# Shaping a minibinder against a virion structural protein

A tyrosine stood out at one side of the binding site on the target, a virion structural protein. In the starting model it met the first helix of a 75-residue minibinder, while the binder's first strand paired with a target strand and rested side chains on a hydrophobic patch. All structures and binding effects described here were computed, not measured.

Target sequence: MASAVSNLLIYQGSDFIIDFTVENDNGTDFNLTGYTAACLIKKHYTSSTSQTVTAAVLSPATSGRIQLSLTNSQTAAMKSGRYVYDVVITSSTGLKSRVLEGSVSVLEGVTL

Starting binder sequence: DLSGMILFLKIRRRFSNEAEFKRAKEFYEKQYEWYKKNDPDYAKDMKVKTEKIGDLYYISFRIRVVPSGLIKPPQ

The predicted pose of the binder on its target:
Amino acid sequence: MASAVSNLLIYQGSDFIIDFTVENDNGTDFNLTGYTAACLIKKHYTSSTSQTVTAAVLSPATSGRIQLSLTNSQTAAMKSGRYVYDVVITSSTGLKSRVLEGSVSVLEGVTL
Amino acid sequence: DLSGMILFLKIRRRFSNEAEFKRAKEFYEKQYEWYKKNDPDYAKDMKVKTEKIGDLYYISFRIRVVPSGLIKPPQ
Repeated sequence: MASAVSNLLIYQGSDFIIDFTVENDNGTDFNLTGYTAACLIKKHYTSSTSQTVTAAVLSPATSGRIQLSLTNSQTAAMKSGRYVYDVVITSSTGLKSRVLEGSVSVLEGVTL
Repeated sequence: DLSGMILFLKIRRRFSNEAEFKRAKEFYEKQYEWYKKNDPDYAKDMKVKTEKIGDLYYISFRIRVVPSGLIKPPQ
């Protein structure tokens, strides 16, 4: 399984939006035709609860782009602290690859 | 199956709040500096770039997809 590590910040009460492009080694866009994406945030690896992050392959899928998002309401409802997350893509034939993982720091907001 | 492939992620974060943007910039720059010290091959494409377009702020950087063995940065 191939993955990259990048830690994230989420501000309580603010929209969270991150785009990323999957590129082949030669710099060309990875063709995501037929792929879906999923992202979960959990307090700990073994936690029974999770925050689902909206994960979408953006059109056109040939451009290799994925957007992760949470609404300001979703981020306002998260308790501050440190979490773990990953992003998994699934091919049209069901093969899963974790492409991104790390920690998430959810920072307290003054206005929620 | 993507096992063993070398891929890159070109990451772009969007902010509408300048204070949040500035704190996030420091966070990602600190992450970059940590990797630069501890895994320089991994860090070579990770330099943080920022941009303001209209009223929105963007942080972008590029990371290599590493199959295994990556040491996670401090929080």

Each variant was made from the working design, the best binder up to that point, and compared with it.

## 1. V66A

V66A left computed binding about the same and was not kept. Binder Val66, in the C-terminal loop, had formed a backbone hydrogen bond with target Ser3, which alanine only grazed. New hydrogen bonds from binder Gln31 to target Ser6 and from the binder Pro73 backbone to target Asn7 may have offset the loss.

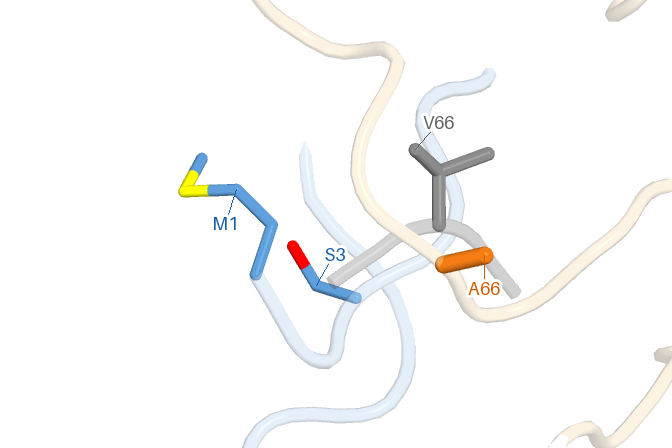
V66A beside target Met1 and Ser3, with the old side chain in gray, the new one in orange and target residues in blue. Each close-up shows one of several predicted models, with close polar atoms joined by dashes; the text follows the consensus of the predictions, so the two can differ.

## 2. I63L/L70A

I63L/L70A was predicted to strengthen binding and became the working design. In the binder's third strand, Leu63 lay against target Ala4, as isoleucine had. In the following loop, Ala70 settled onto target Val5, which the larger leucine had scarcely reached.

Elsewhere, binder Leu7 met target Phe30, and binder Gln31 and Lys72 gained hydrogen bonds to target Ser6 and Tyr45, respectively. A smaller side chain may have let the loop sit closer, but neither replacement could be credited alone.

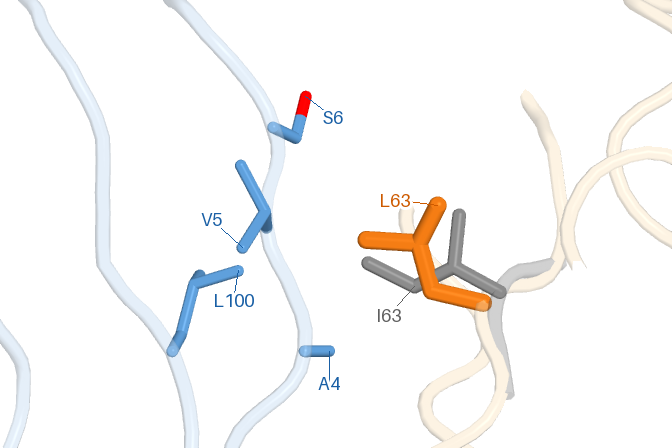
I63L with target Ala4, Val5, Ser6 and Leu100.

## 3. E20L/V66S

With E20L/V66S, computed binding hardly moved, so the working design stood. In the binder's first helix, Leu20 preserved the packing and backbone hydrogen bond with target Tyr11 but could not reproduce glutamate's hydrogen bond to target Ser14. Binder Ser66 lost the backbone bond to target Ser3, while the backbone of binder Ala24 gained a bond to target Tyr11. The lost bonds were apparently either minor or compensated.

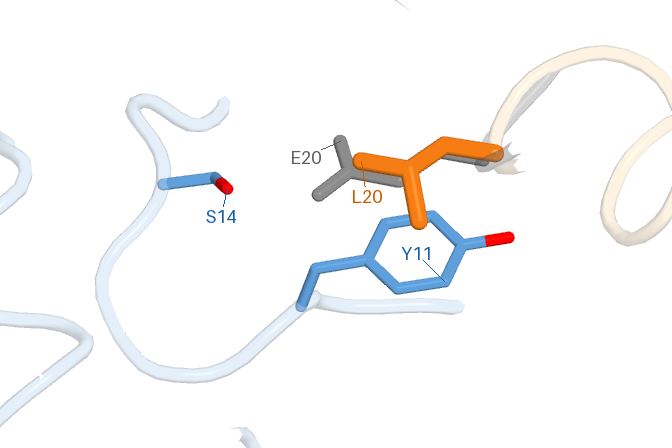
E20L with target Tyr11 and Ser14.

## 4. F8L

F8L was predicted to weaken binding and was discarded. Binder Phe8, in the first strand, had paired its backbone with target Glu23 and rested against target Asp25. Leucine retained the pairing but lost the packing. A flat ring may have suited this spot better than a branched aliphatic group, although the contacts did not establish why.

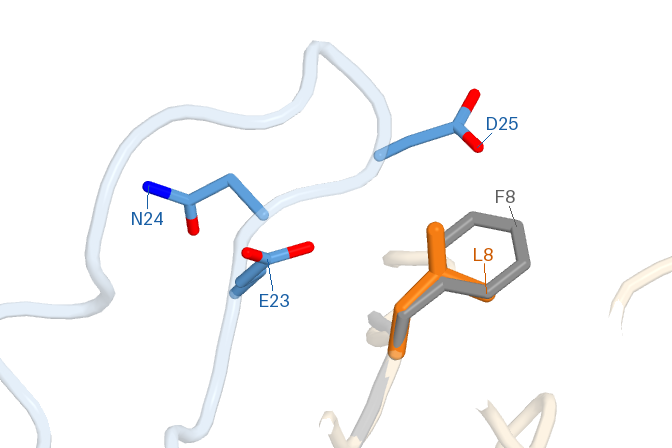
F8L with target Glu23, Asn24 and Asp25.

## 5. L2Q/Y28L

Computed binding went down with L2Q/Y28L, and neither replacement was retained. Leu2, in the binder's N-terminal loop, had lain against target Phe30 and Ser97, whereas glutamine found no lasting partner. In the first helix, binder Tyr28 had skimmed target residues Ser6 to Leu9, and leucine reached only Ser6 and Asn7.

The N-terminal loop also rearranged: binder Met5 left target Phe30, and binder Ile6 moved onto it, giving up its backbone bond to target Asp25. Putting a polar amide beside an aromatic surface plausibly unsettled the loop, but the helix replacement could also have contributed.

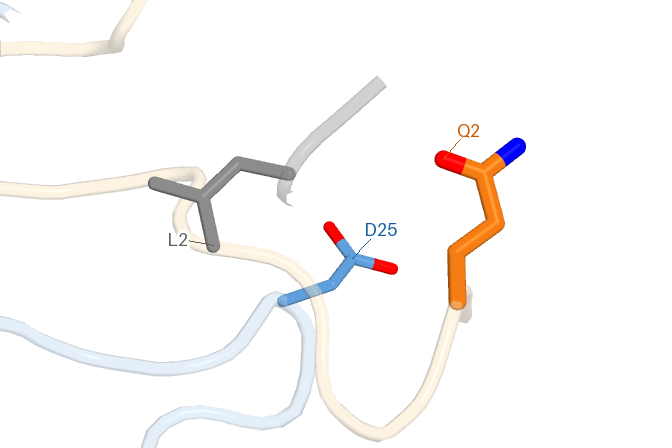
L2Q with target Asp25, the old binder superimposed on the new pose.

## 6. R13Q

R13Q was predicted to boost binding and joined the working design. Binder Arg13, in the first strand, had hydrogen-bonded to the backbone of target Leu9 and touched target Phe16 and Ile18. Glutamine kept the bond and the Ile18 contact.

Binder Tyr28 now leaned on target Leu8 and also bonded to the target Leu9 backbone. Binder Ile11 reached target Leu100, though binder Leu7 drew away from target Phe30. A shorter, neutral side chain probably satisfied the target backbone without placing a charge among hydrophobic residues, and may have made room for the tyrosine.

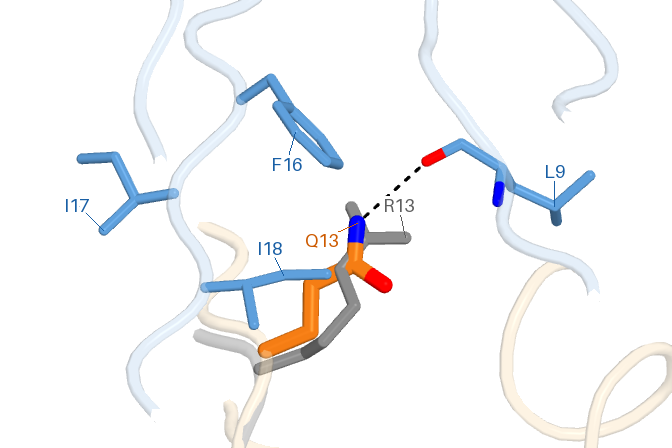
R13Q with target Leu9, Phe16, Ile17 and Ile18.

## 7. L9R

L9R was predicted to diminish binding and was set aside. From the first strand, binder Leu9 had nestled among target Ala4, Phe20, Val22 and Leu100. Arginine kept most of these partners, exchanging Leu100 for target Val99 and hydrogen-bonding to its backbone.

That bond probably did not repay the cost of stripping water from a charged group in so nonpolar a site. Backbone bonds also disappeared between binder Ile6 and target Asp25 and between binder Val66 and target Ser3.

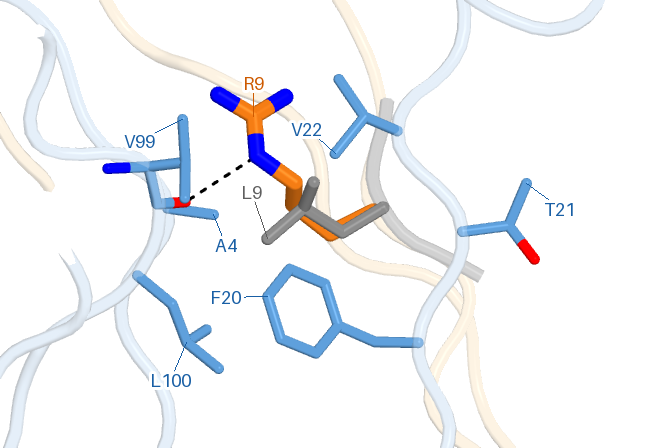
L9R with target Ala4, Phe20, Thr21, Val22, Val99 and Leu100.

## 8. Q13Y/P74A

For Q13Y/P74A, computed binding went down, and the variant was dropped. Binder Tyr13 lay against target Leu8 and Ile18 but lacked glutamine's hydrogen bond to the target Leu9 backbone. In the binder's tail, Ala74 lost proline's glancing contact with target Arg82.

The C-terminal loop gained contacts with target Arg98 and Val99, but binder Ile6 again lost its backbone bond to target Asp25. Trading a well-placed hydrogen bond donor for a bulky ring was a likely cause, though it could not be separated from removal of the proline.

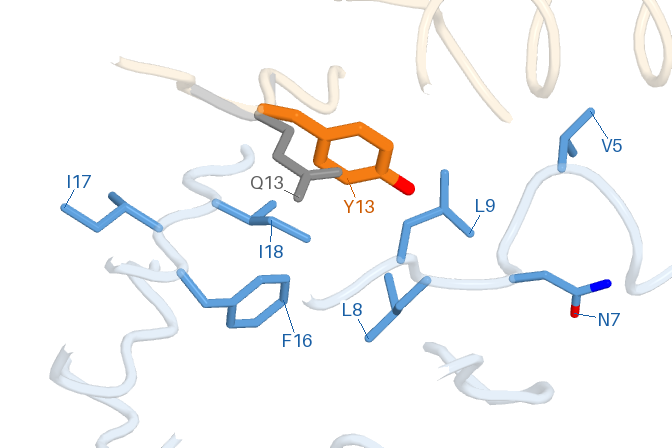
Q13Y with target residues including Leu8, Leu9, Phe16 and Ile18.

## 9. R14W/L63Y

R14W/L63Y was predicted to weaken binding greatly and was rejected. Binder Trp14 maintained arginine's backbone pairing and packing with target Ile17. Binder Tyr63 still touched target Ala4 and Ser6 and added a hydrogen bond to the serine. Binder Met5 left target Phe30, while binder Arg12 gained a salt bridge with target Asp19.

These contacts did not explain so large a decline. Either large ring might have strained the fit, and the added polar contacts were no guarantee of improvement.

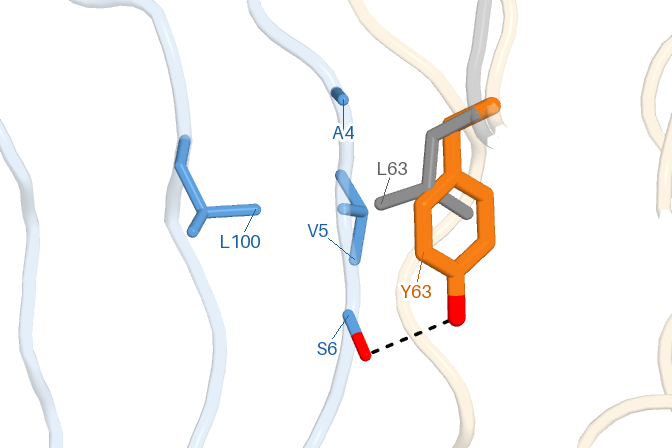
L63Y with target Ala4, Val5, Ser6 and Leu100.

## 10. R12Y

R12Y made no appreciable difference to computed binding and was not adopted. Both residues at this position in the binder's first strand held target Asp19 through a backbone hydrogen bond. Strand pairing uses main-chain atoms, which probably explained the tolerance for a very different side chain.

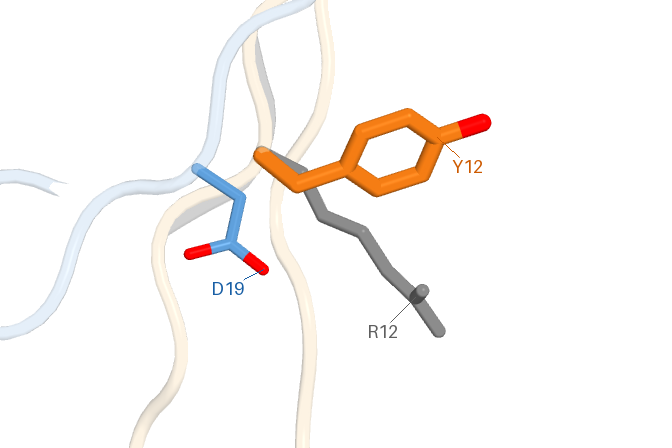
R12Y with target Asp19.

## 11. F8H/Q75K

Computed binding stayed about level with F8H/Q75K, leaving the working design as it was. Binder His8 kept the backbone bond to target Glu23 but no longer rested on target Asp25. At the binder's C-terminus, Lys75 replaced a backbone hydrogen bond to target Arg82 with packing that brought like charges together.

Because F8L had also lost the Asp25 contact, that loss alone seemed a poor explanation for its decline. Histidine may have preserved a useful ring shape, although the accompanying replacement clouded the comparison.

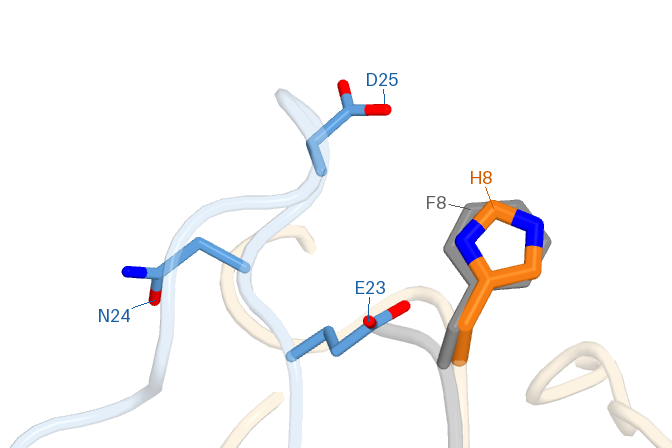
F8H with target Glu23, Asn24 and Asp25.

## 12. R12N/V65A

R12N/V65A had little predicted effect on binding and was not carried forward. Binder Asn12 continued the backbone pairing with target Asp19, as tyrosine had. In the binder's C-terminal loop, Ala65 touched target Ser3 and Ala4 where valine had touched Ala2 and Ser3. The first strand shed some packing against target Val22 and Leu100 without an evident net cost.

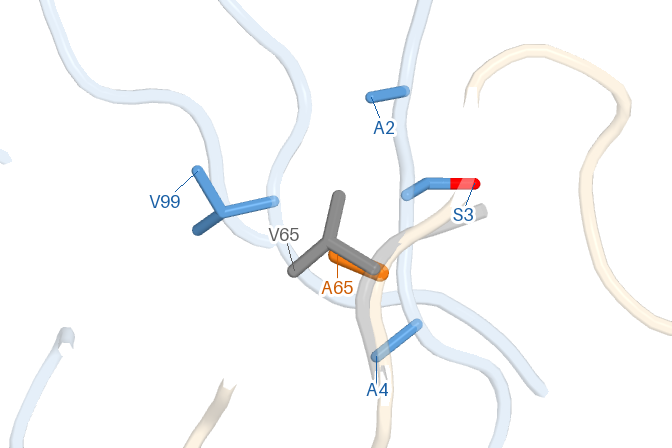
V65A with target Ala2, Ser3, Ala4 and Val99.

## 13. L7F/P67K

The L7F/P67K variant was predicted to bind about as well as the working design and did not displace it. In the first strand, binder Phe7 pressed against target Val22 and Val99, where leucine had made only light contacts. Binder Lys67 lost proline's backbone bond to target Ala2, and the neighbouring bond from binder Val66 to target Ser3 went too. Better packing and poorer pairing may have cancelled, or both may have mattered little.

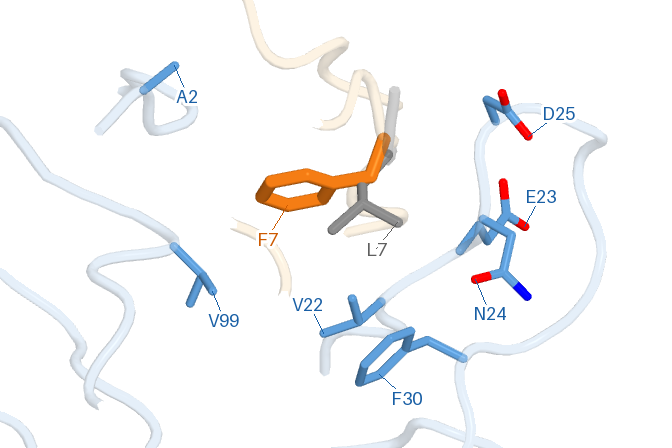
L7F with target residues including Val22, Phe30 and Val99.

## 14. I6G

I6G left computed binding essentially unchanged and was not kept. Removing this side chain from the binder's N-terminal loop ended its packing against target Asp25, but the backbone hydrogen bond to that residue survived. The side chain therefore appeared to contribute little.

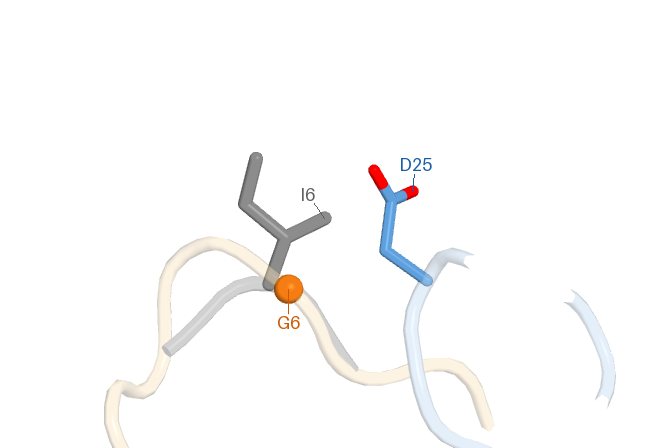
I6G with target Asp25.

## 15. R14V

With R14V, computed binding held roughly steady, and arginine stayed in the working design. Binder Val14 reproduced both the backbone pairing and the packing with target Ile17. Valine is well suited to strands, and neither arginine's length nor its charge seemed necessary here.

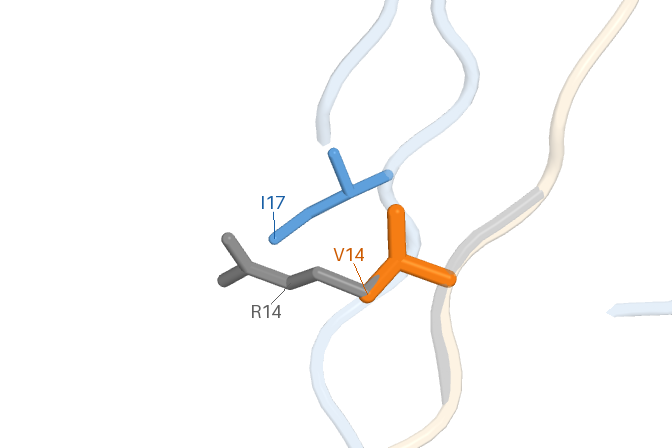
R14V with target Ile17.

## 16. I6E/P67D

I6E/P67D produced no clear shift in computed binding and was passed over. Binder Glu6 kept the backbone bond and packing with target Asp25 despite their shared negative charge. Binder Asp67 lost the backbone bond to target Ala2 and only brushed the target's N-terminus. Both loop positions may have been exposed enough for water to accommodate the new charges.

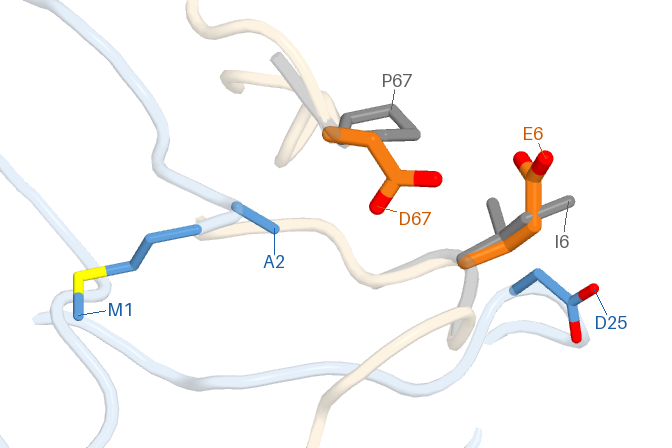
I6E/P67D with target Met1, Ala2 and Asp25.

## 17. L9V

L9V was predicted to leave binding much the same, so leucine remained. Binder Val9 still touched target Ala4 and Phe20 but fell short of Val22 and Leu100, while binder Ile11 shifted from target Phe20 to Ile18. Set beside L9R, this suggested that nonpolar character mattered more here than filling all the available space.

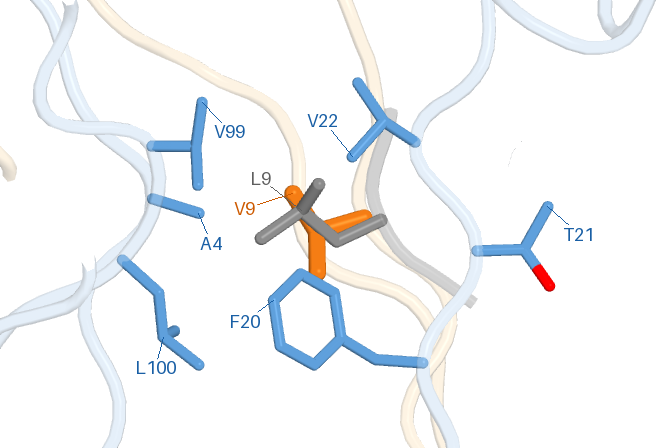
L9V with target Ala4, Phe20, Thr21, Val22, Val99 and Leu100.

## The resulting design

The best design carried R13Q/I63L/L70A, from variants 2 and 6. Its computed binding went up greatly relative to the start, and its interface was modelled with confidence.

Final binder sequence: DLSGMILFLKIRQRFSNEAEFKRAKEFYEKQYEWYKKNDPDYAKDMKVKTEKIGDLYYISFRLRVVPSGAIKPPQ

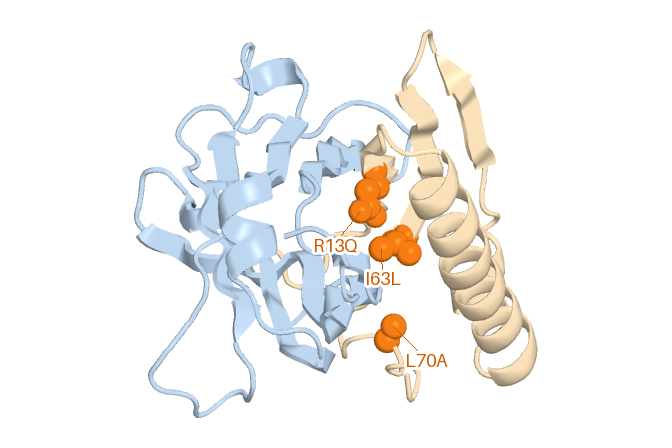
The final complex, with the target in pale blue, the binder in pale orange and side chains that differ from the start as orange spheres.

## What this target wanted from a binder

The predictions favored a continuous backbone pairing, in which binder positions 6, 8, 10, 12 and 14 met target Asp25, Glu23, Thr21, Asp19 and Ile17. Positions 6 and 12 accepted varied side chains and position 14 accepted valine, whereas position 8 appeared to prefer a ring. Loss of the backbone bond to target Asp25 accompanied several predicted declines.

On the strand's other face, the models favored a nonpolar residue, leucine or valine, at binder position 9 and a neutral hydrogen bond donor, glutamine, at position 13. Leucine at 63 and alanine at 70 were favored as a pair beside target Ala4 and Val5. Binder Leu2 covered target Phe30, and the first helix, including Phe27, Tyr28 and Gln31, lay along the target from Ser6 to Tyr11. Binder loop positions 65 to 67 were comparatively permissive.

The predictions argued against arginine at binder position 9 and leucine at position 8. They also disfavored L2Q/Y28L, Q13Y/P74A and especially the bulky R14W/L63Y, although the responsible member of each pair remained unresolved.